Target, the transcriptional regulator CmtR: MLTCDVRESALARLGRALADPTRCRILVALLDGVCYPGQLASHLGLTRSNVSNHLSCLRGCGLVVASYEGRQVRYALADSHLARALSELVQVVLAVDTGQPCGGEQTTFGDKDDVPASR
Starting binder, a 93-residue minibinder: SPARELDELGRELGFSREDRELFLRILRGEVPLSEVREAMRAIFERRKDRSPSPVEDGDFERVFFAALALGLSRERTEAISEAFFEVGREVLQ

Co-folded model of the target and the binder:
């Protein structure tokens, strides 16, 4: 049985991972079945290095796992509960009051490449 | 050991003994960054004659994470891993 501290820590870790727009795009692509780094890079318009950096972060946070199939590497969401939760989260429509910042609109979380953050 | 693991990576990439040694020098920062692509081209031209199979995503990942594990800067990690993949694709096409 997980304690309250463990569950709160897991949520905070997930929240930090989700605060980066590029990691969100990668997670959504994984939900859609895009599981190879080269395809992620091509699909999202990112360099392979950028994708690998973000996958490394997601793996270190426990959100994705890598499986080697010979000379191919496949990534997947680490847990079916996570996949279902993300699947629901992407359906959420937020009513946003633009006069009240949520705290986390800092560009330091974003990819430094040319793609402007939508946030 | 890290040296043994890196030599095994070179072996799995299909590099000859001499080229595995050159590859290790590239990863250790002993080859100037301006010379890395030329060194990689020489390695892949020789590898092409022995094994023409293309480089794959898993090969890129292994080189990328090997460079990170050695503590290379982000700049060098990206330059080496992208040179490896781009040159390998150019030569082995």
């Amino acid at each position: 049985m997980l304690t309250c501290d463990v569950r709160e820590s897991a949520l905070a870790r997930l929240g930090r991972a989700l605060a980066d727009p590029t990691r969100c795009r990668i997670l959504v692509a994984l939900l859609d079945g895009v599981c190879y780094p080269g395809q992620l890079a091509s699909h999202l318009g990112l360099t392979r290095s950028n994708v690998s950096n973000h996958l490394s972060c997601l793996r270190g946070c426990g959100l994705v796992v890598a499986s080697y199939e010979g000379r191919q590497v496949r990534y997947a969401l680490a847990d079916s509960h996570l996949a279902r939760a993300l699947s629901e989260l992407v359906q959420v429509v937020l009513a946003v009051d633009t006069g009240q910042p949520c705290g986390g609109e800092q560009t330091t979380f974003g990819d430094k490449d040319d793609v402007p953050a939508s946030r | 050991s890290p040296a043994r693991e890196l030599d095994e990576l070179g072996r799995e990439l299909g590099f000859s003994r001499e080229d595995r040694e050159l590859f290790l020098r590239i990863l250790r920062g002993e080859v100037p960054l301006s010379e890395v692509r030329e060194a990689m081209r020489a390695i892949f031209e020789r590898r092409k004659d022995r094994s023409p199979s293309p480089v794959e995503d898993g090969d890129f990942e292994r080189v990328f994470f090997a460079a990170l594990a050695l503590g290379l800067s982000r700049e060098r990690t990206e330059a080496i891993s992208e040179a490896f993949f781009e040159v390998g694709r150019e030569v082995l096409q």

CmtR is a bacterial repressor that senses metal ions and binds DNA. The site lies on one face of it. Target helices supply Pro37, Gly38, Arg48, Ser49, Ser52, Asn53, Leu55, Ser56 and Arg59, strands supply Tyr68, Gln72, Val73 and Tyr75, and loops supply Tyr36, Thr47 and Arg71. It is a largely polar surface with positive charge at its arginines.

The starting binder meets it with a loop (Ser53 to Glu56) and two helices, 4 and 5. Binder Asp57 and Asp59 form salt bridges with target Arg48 and Arg71. Binder Glu61 bonds to target Ser52 and Tyr75, while Phe60, Phe64 and Phe65 pack along the target helix that runs from Arg48 to Ser56.

Structures and outcomes alike are computed, not measured: they are likely, but nobody has verified them. Each candidate below is compared with the parent, meaning the best design so far.

## Candidate 1: R47K, E56Y, D59T

The predicted grip of the R47K, E56Y, D59T variant on the target is looser than before, so the starting design remains the parent. There, binder Arg47 sits near target Arg71, a like charge. Glu56 packs on Arg71 and hydrogen-bonds to target Gln72, and Asp59 forms a salt bridge with Arg71. The model finds no dependable placement for the new side chains. Two of the changes remove negative charge near Arg71, which may be the cost, but the three are not separated.

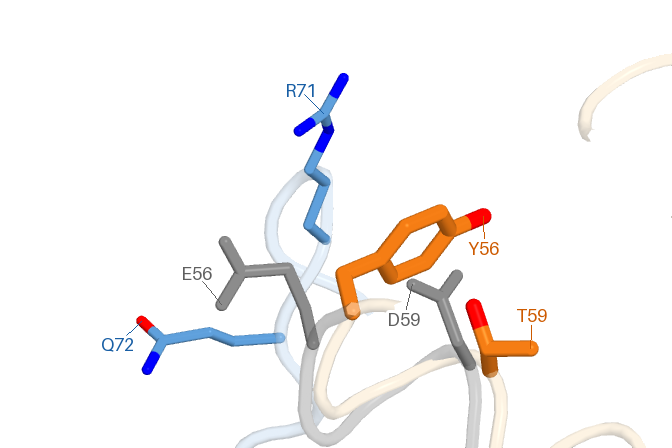
Close-up of E56Y and D59T, with the old side chains in gray, the new ones in orange and target residues Arg71 and Gln72 in blue. Only one of the repeated predictions is pictured each time, with dashes for its possible hydrogen bonds; the text follows the consensus of the predictions, so the two can differ.

## Candidate 2: E78N

Relative to the parent, E78N is predicted to strengthen the association with the target by a large margin, and it becomes the new parent. Binder residue 78 is on helix 5, where Glu78 packs against target Ser49. Asn78 keeps that packing and adds a hydrogen bond to target Asn53. A plausible reason is that a short, neutral amide suits this polar patch better than a charged side chain. As the only change, it earns the credit.

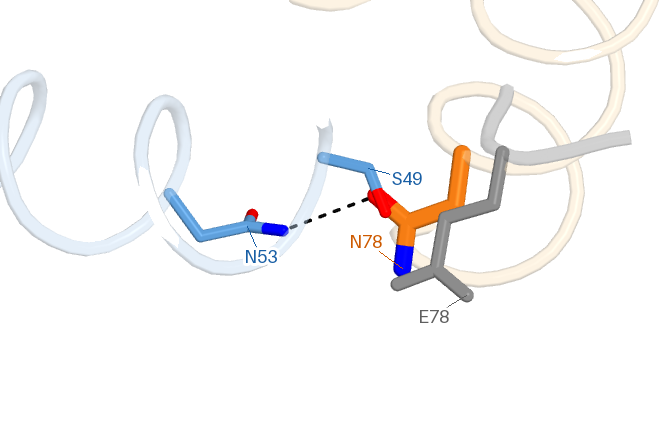
Close-up of E78N beside target residues Ser49 and Asn53.

## Candidate 3: G58N

The G58N mutation severely compromises predicted affinity for the target, and the parent stays. Gly58 is near the start of helix 4, where its backbone hydrogen-bonds with the backbone of target Arg71. With Asn58, the model no longer offers a trustworthy pose. Glycine has no side chain, so the likely problem is added bulk at a point of close backbone contact.

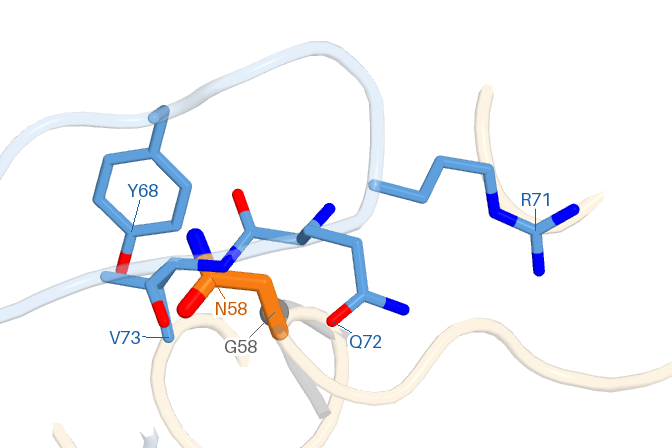
Close-up of G58N, laid onto the earlier design's pose, with target residues Tyr68, Arg71, Gln72 and Val73.

## Candidate 4: P54E, E56D, D57M

P54E, E56D and D57M together leave the binder's predicted hold on the target much looser than the parent's, and they are dropped. In the parent, the backbone of loop residue Pro54 hydrogen-bonds to target Arg71, and Glu56 touches Arg71 and Gln72. Asp57 does more: it packs on target Pro37, its side chain bonds to the backbone of Gly38, and it forms a salt bridge with Arg48. None of the three replacements is placed with confidence. Methionine cannot form a salt bridge, which may matter, though the blame cannot be divided.

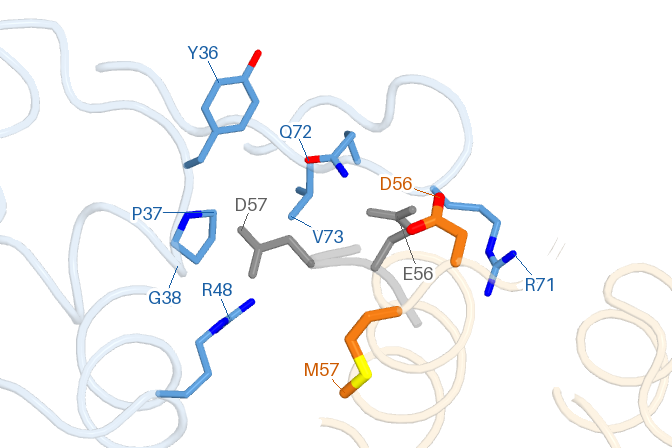
Close-up of D57M and E56D, laid onto the earlier design's pose, with target residues Tyr36, Pro37, Gly38, Arg48, Arg71, Gln72 and Val73.

## Candidate 5: E56Q

Carrying E56Q, the binder is expected to be much weaker than the parent, which is kept. Gln56 still packs on target Arg71, but the hydrogen bond to target Gln72 is gone. Nearby, the binder also loses the Pro54 backbone bond to Arg71 and the packing of Asp57 on target Pro37, while binder Arg62 now brings a like charge close to Arg71. Glutamine is nearly the same size as glutamate, so the missing negative charge is the likeliest culprit.

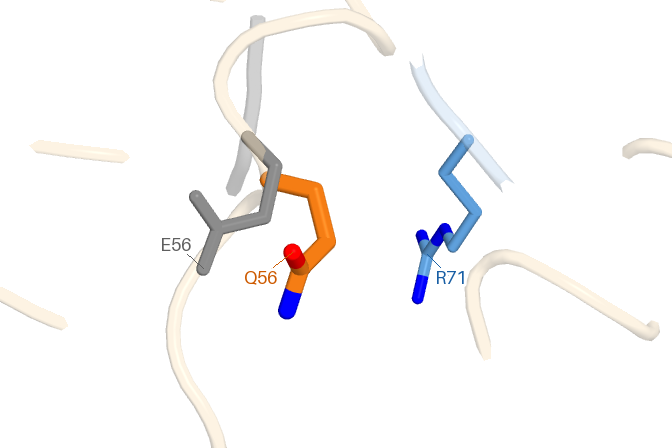
Close-up of E56Q beside target residue Arg71, with the old binder laid onto the new pose.

## Candidate 6: D59N

Predicted affinity for the target after D59N: sharply reduced. The parent is unchanged. Asp59, on helix 4, forms a salt bridge with target Arg71. Asparagine is similar in size but neutral, and the model cannot settle on how it would sit. With nothing else altered, the result suggests that the charge itself matters here.

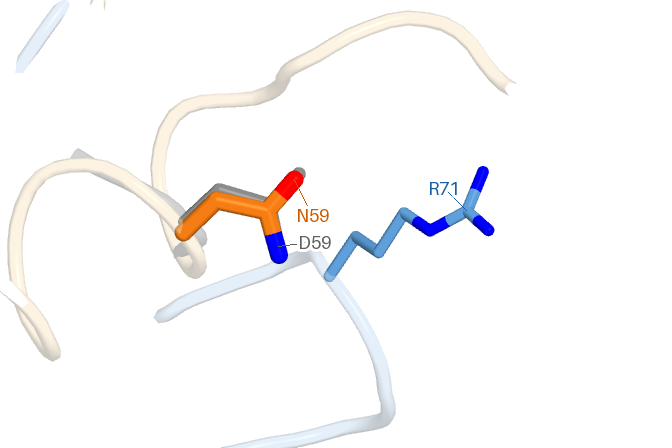
Close-up of D59N beside target residue Arg71.

## Candidate 7: E61L

The E61L variant's predicted grip on the target is far looser than before, and the change is discarded. Glu61 sits in the middle of helix 4 and is busy: it packs on target Pro37, Tyr68, Val73 and Tyr75, hydrogen-bonds to Ser52 and Tyr75, and forms a salt bridge with Arg48. Leu61 gets no reliable pose. Leucine could still offer greasy contact, but it cannot replace the polar and charged bonds, which probably explains the drop.

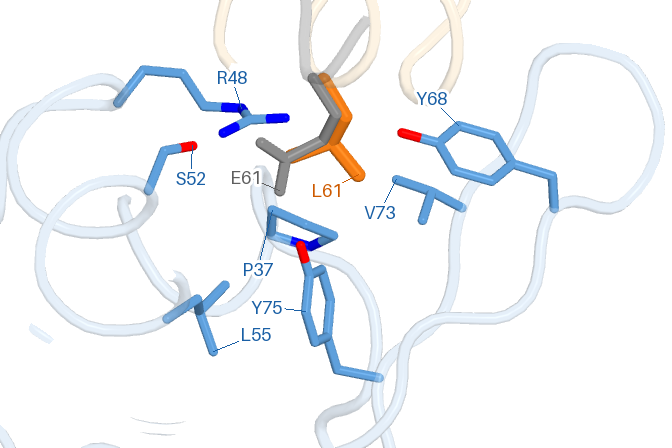
Close-up of E61L, laid onto the earlier design's pose, with target residues Pro37, Arg48, Ser52, Leu55, Tyr68, Val73 and Tyr75.

## Candidate 8: P54L, D57I, E82L

Relative to the parent, P54L, D57I and E82L are predicted to weaken the association with the target greatly, so none is carried forward. Pro54 contributes its backbone bond to target Arg71, Asp57 its bonds to Gly38 and Arg48, and Glu82, on helix 5, a hydrogen bond to target Ser49. The modelled positions of all three replacements are uncertain. Two acidic side chains become purely hydrophobic, a poor match for polar partners, but the changes arrive together.

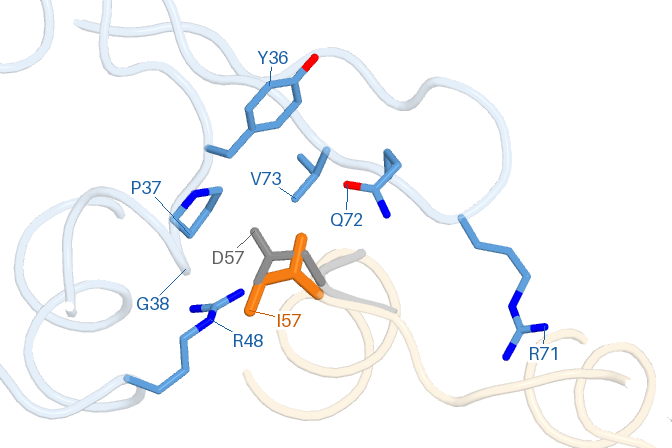
Close-up of D57I, laid onto the earlier design's pose, with target residues Tyr36, Pro37, Gly38, Arg48, Arg71, Gln72 and Val73.

## Candidate 9: D57L

The D57L mutation heavily compromises predicted affinity for the target, and the parent holds its place. This time residue 57 changes alone. The parent's Asp57 has its salt bridge with target Arg48, its bond to the Gly38 backbone and its packing on Pro37. Leu57 has no pose worth trusting. Leucine has neither charge nor hydrogen-bonding groups in its side chain, so losing the polar bonds is the probable reason.

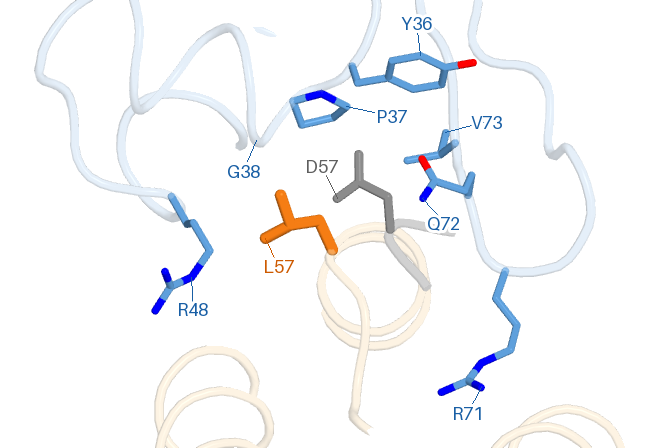
Close-up of D57L with target residues Tyr36, Pro37, Gly38, Arg48, Arg71, Gln72 and Val73.

## Candidate 10: F64Y

F64Y leaves the binder's predicted hold on the target much looser than the parent's, and Phe64 is retained. This helix 4 side chain packs on target Ser52 and Asn53, and Tyr64 does the same. What disappears is the hydrogen bond between binder Asn78 and target Asn53. The extra hydroxyl may disturb that neighbor, but the contacts listed do not fully account for so large a fall.

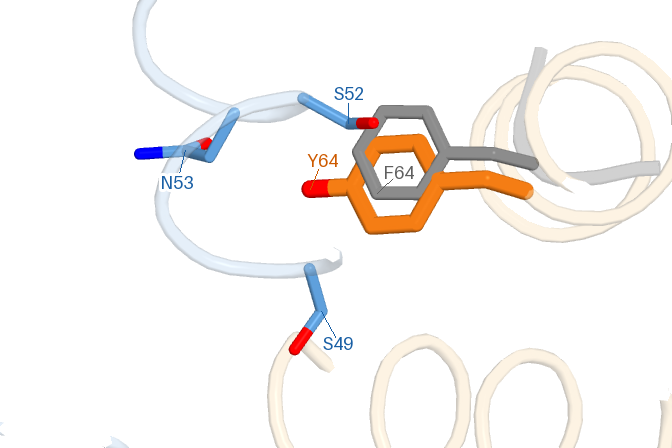
Close-up of F64Y with target residues Ser49, Ser52 and Asn53.

## Candidate 11: D57W, F60W, N78L

Carrying D57W, F60W and N78L, the binder is predicted to be far weaker than the parent, which stays. Asp57 holds target Arg48 and Gly38, Phe60 packs on Arg48 and Ser49, and Asn78 bonds to Asn53. The model is unsure where any of the new side chains belongs. Two large tryptophans side by side on helix 4 could well be too bulky, but this trial cannot say which change does the harm.

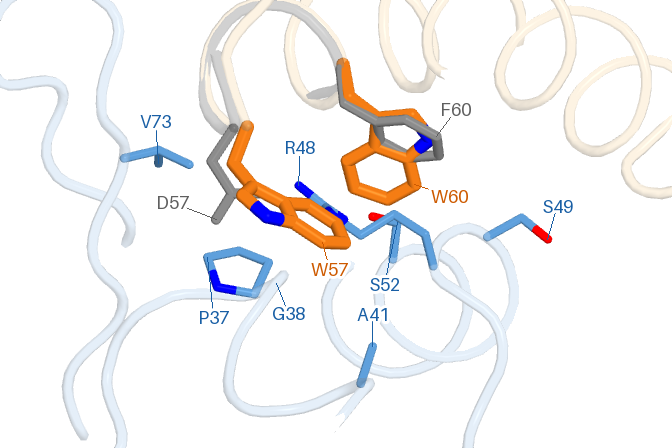
Close-up of D57W and F60W, laid onto the earlier design's pose, with target residues Pro37, Gly38, Ala41, Arg48, Ser49, Ser52 and Val73.

## Candidate 12: F60Q

Predicted affinity for the target after F60Q: strongly reduced. The change is not kept. Phe60 lies on helix 4 and packs on target Arg48 and Ser49. Gln60 receives no convincing placement. Glutamine is polar and lacks an aromatic ring, so the likely loss is the broad, flat surface that phenylalanine lays against the arginine.

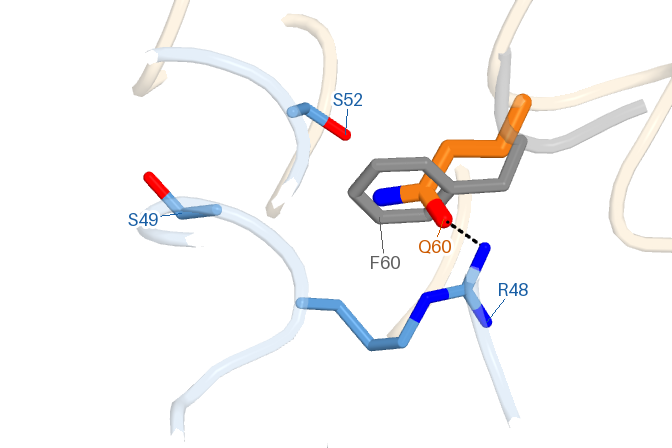
Close-up of F60Q with target residues Arg48, Ser49 and Ser52.

## Candidate 13: E56P, F60H, E61Q

The predicted grip of the E56P, F60H, E61Q variant on the target is far looser than before, and the parent remains. The parent's Glu56 meets target Arg71 and Gln72, Phe60 packs on Arg48 and Ser49, and Glu61 bonds to Arg48, Ser52 and Tyr75. None of these contacts can be confidently traced in the candidate. Two glutamates lose their negative charge on a site rich in arginine, a reasonable suspect, though the three changes are not told apart.

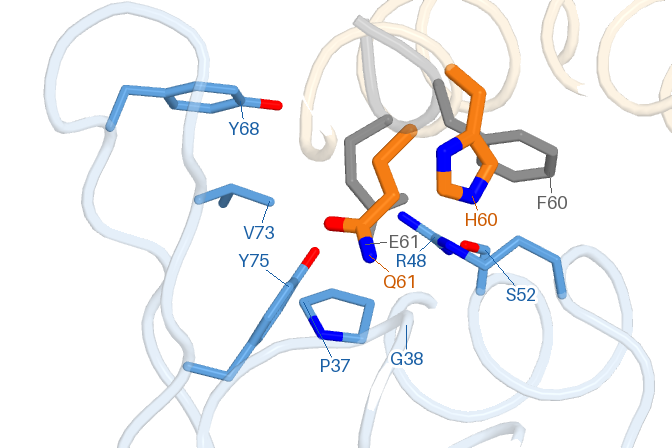
Close-up of E61Q and F60H, laid onto the earlier design's pose, with target residues Pro37, Gly38, Arg48, Ser52, Tyr68, Val73 and Tyr75.

## Candidate 14: D57N, F64I, E82R

Relative to the parent, D57N, F64I and E82R are predicted to weaken the association with the target severely, and all three are set aside. They replace Asp57, which pairs with target Arg48, Phe64, which packs on Ser52 and Asn53, and Glu82, which bonds to Ser49. No firm pose emerges. Asn57 stays polar but cannot form a salt bridge, which may contribute, though its share is unknown.

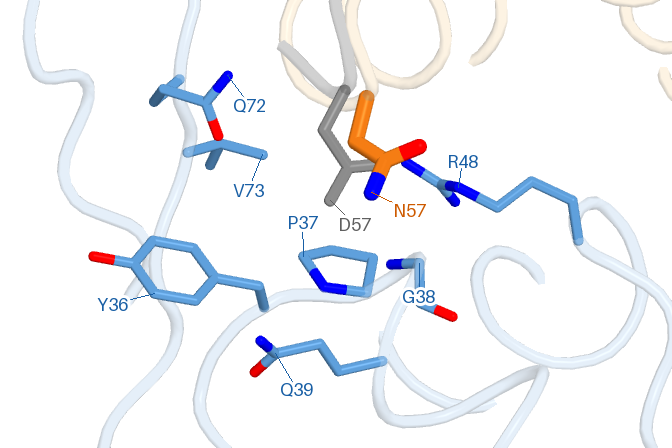
Close-up of D57N, laid onto the earlier design's pose, with target residues Tyr36, Pro37, Gly38, Gln39, Arg48, Gln72 and Val73.

## Candidate 15: S53E, P54L, L68E

The S53E, P54L, L68E combination boosts predicted affinity for the target, and it becomes the new parent. In the loop, Ser53 makes only slight contact with target Arg71, whereas Glu53 forms a salt bridge with it. Leu54 keeps the backbone hydrogen bond that Pro54 made to Arg71. On helix 4, Leu68 grazes target Ser56, and Glu68 hydrogen-bonds to it. Added negative charge beside Arg71 is a likely help, but the credit belongs to the set.

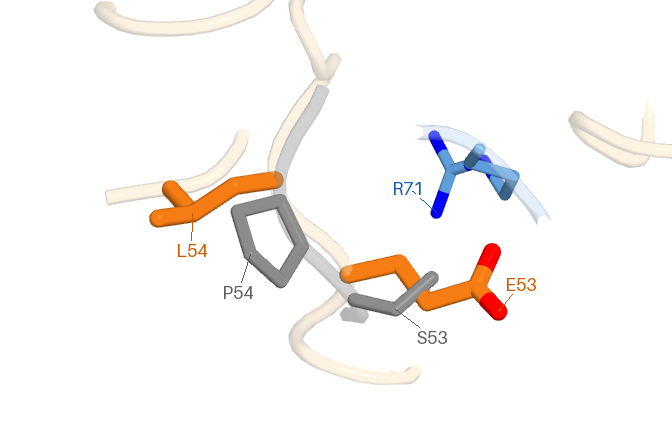
Close-up of P54L and S53E beside target residue Arg71.

## Candidate 16: F64H, L70F, R74Q

F64H, L70F and R74Q leave the binder's predicted hold on the target about as it was, so the parent is not replaced. His64 still packs on target Ser49 and Ser52, and it trades packing on Asn53 for a hydrogen bond. Residue 70 has no steady target contact before or after, and Gln74 packs on Asn53 as Arg74 did. Binder Glu82 gains a bond to the Ser49 backbone, while Glu68 loses its bond to Ser56. These gains and losses may simply offset each other.

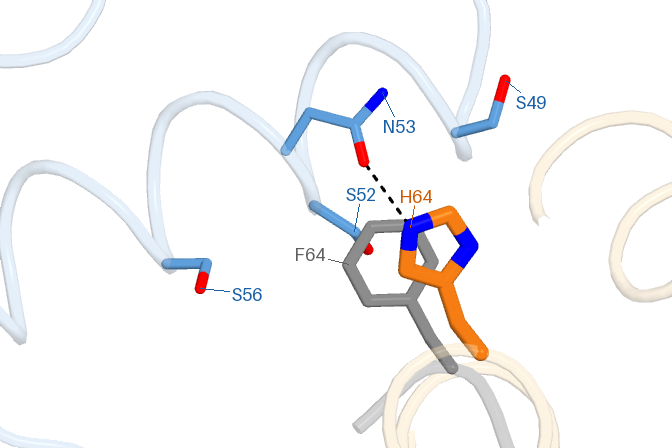
Close-up of F64H with target residues Ser49, Ser52, Asn53 and Ser56.

## Candidate 17: R47S, F64H, R89E

Carrying R47S, F64H and R89E, the binder is probably stronger than the parent, by the model's estimate, and it takes over as parent. His64 packs on target Ser49 and hydrogen-bonds to Asn53. Residues 47 and 89 have no steady target contact in either version. Elsewhere, Glu61 gains a bond to target Tyr68 and Phe65 packs on Ser52, while Glu68 loses its bond to Ser56. Removing two positive charges from the binder may ease repulsion from the target's arginines, but no single change can be credited.

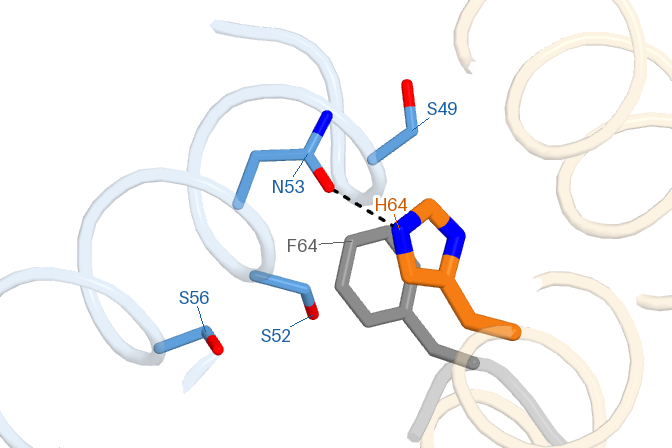
Close-up of F64H with target residues Ser49, Ser52, Asn53 and Ser56.

## Candidate 18: E56S, F60E, R74H

Predicted affinity for the target after E56S, F60E and R74H: greatly reduced. The parent stands. Ser56 and Glu60 now only skim target Arg71 and Arg48, and His74 has little hold on Asn53. The whole binder shifts: Asp57 loses Pro37 and the Gly38 backbone, while binder Glu12 finds a new salt bridge with Arg71. Serine is too small to replace glutamate's reach, a possible factor among three.

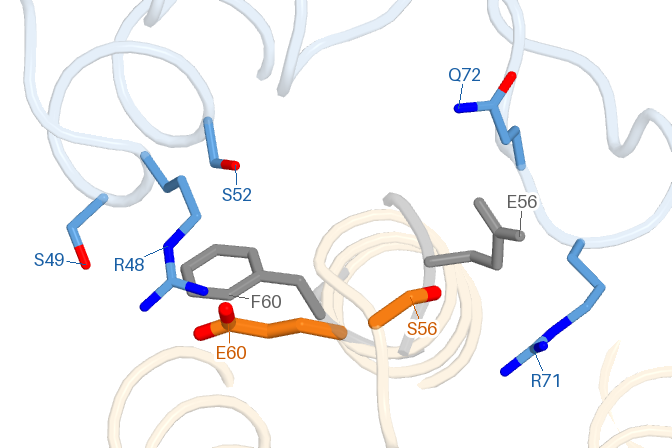
Close-up of F60E and E56S with target residues Arg48, Ser49, Ser52, Arg71 and Gln72.

## The best design

Candidate 17 finishes as the best design, predicted to bind far better than the starting one.

Final binder: SPARELDELGRELGFSREDRELFLRILRGEVPLSEVREAMRAIFERSKDRSPELVEDGDFERVHFAAEALGLSRERTNAISEAFFEVGEEVLQ

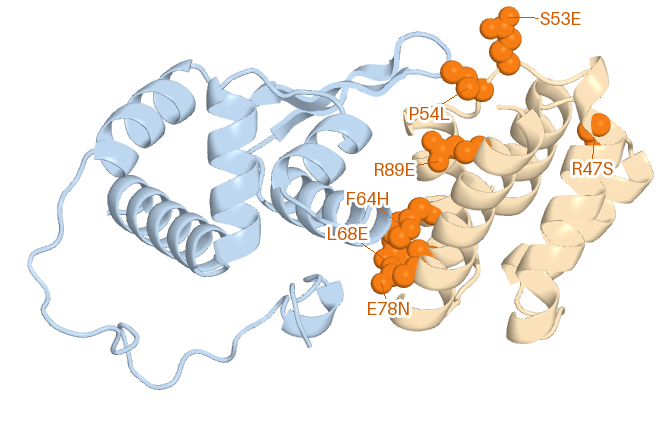
The whole final complex, with the target in pale blue, the binder in pale orange and the side chains that differ from the start as orange spheres.

## What CmtR wants from a binder

The predictions favor acidic side chains facing the target's arginines. Asp59 opposite Arg71 and Asp57 opposite Arg48 each fail badly when changed alone, to asparagine and leucine respectively. Glu56 and Glu61 are similarly sensitive: glutamine at 56 and leucine at 61 are each costly on their own. Every other replacement at these four positions also does worse, but always in company.

Position 58 favors glycine, whose backbone meets that of Arg71. Position 60 favors phenylalanine against Arg48 and Ser49: glutamine alone is costly, and tryptophan, histidine and glutamate appear only in losing sets.

Near Ser49 and Asn53, small polar groups look welcome. Asn78 is the clearest single gain. At 64, tyrosine alone does badly, while histidine is tolerated in one set and part of an improvement in another. Glu82, bonded to Ser49, is best left alone, though its replacements were never tested singly.

The loop at 53 and 54 is less settled. Glu53 and Leu54 arrive in a winning set, yet Leu54 also appears in a losing one, and the Glu53 salt bridge is not among the final design's confident contacts.

What the predictions advise against is neutralizing the acids on helix 4, putting bulk at 58, or removing the aromatic ring at 60. Trimming spare positive charge from the binder, as at 47 and 89, looks promising but remains unproven in isolation.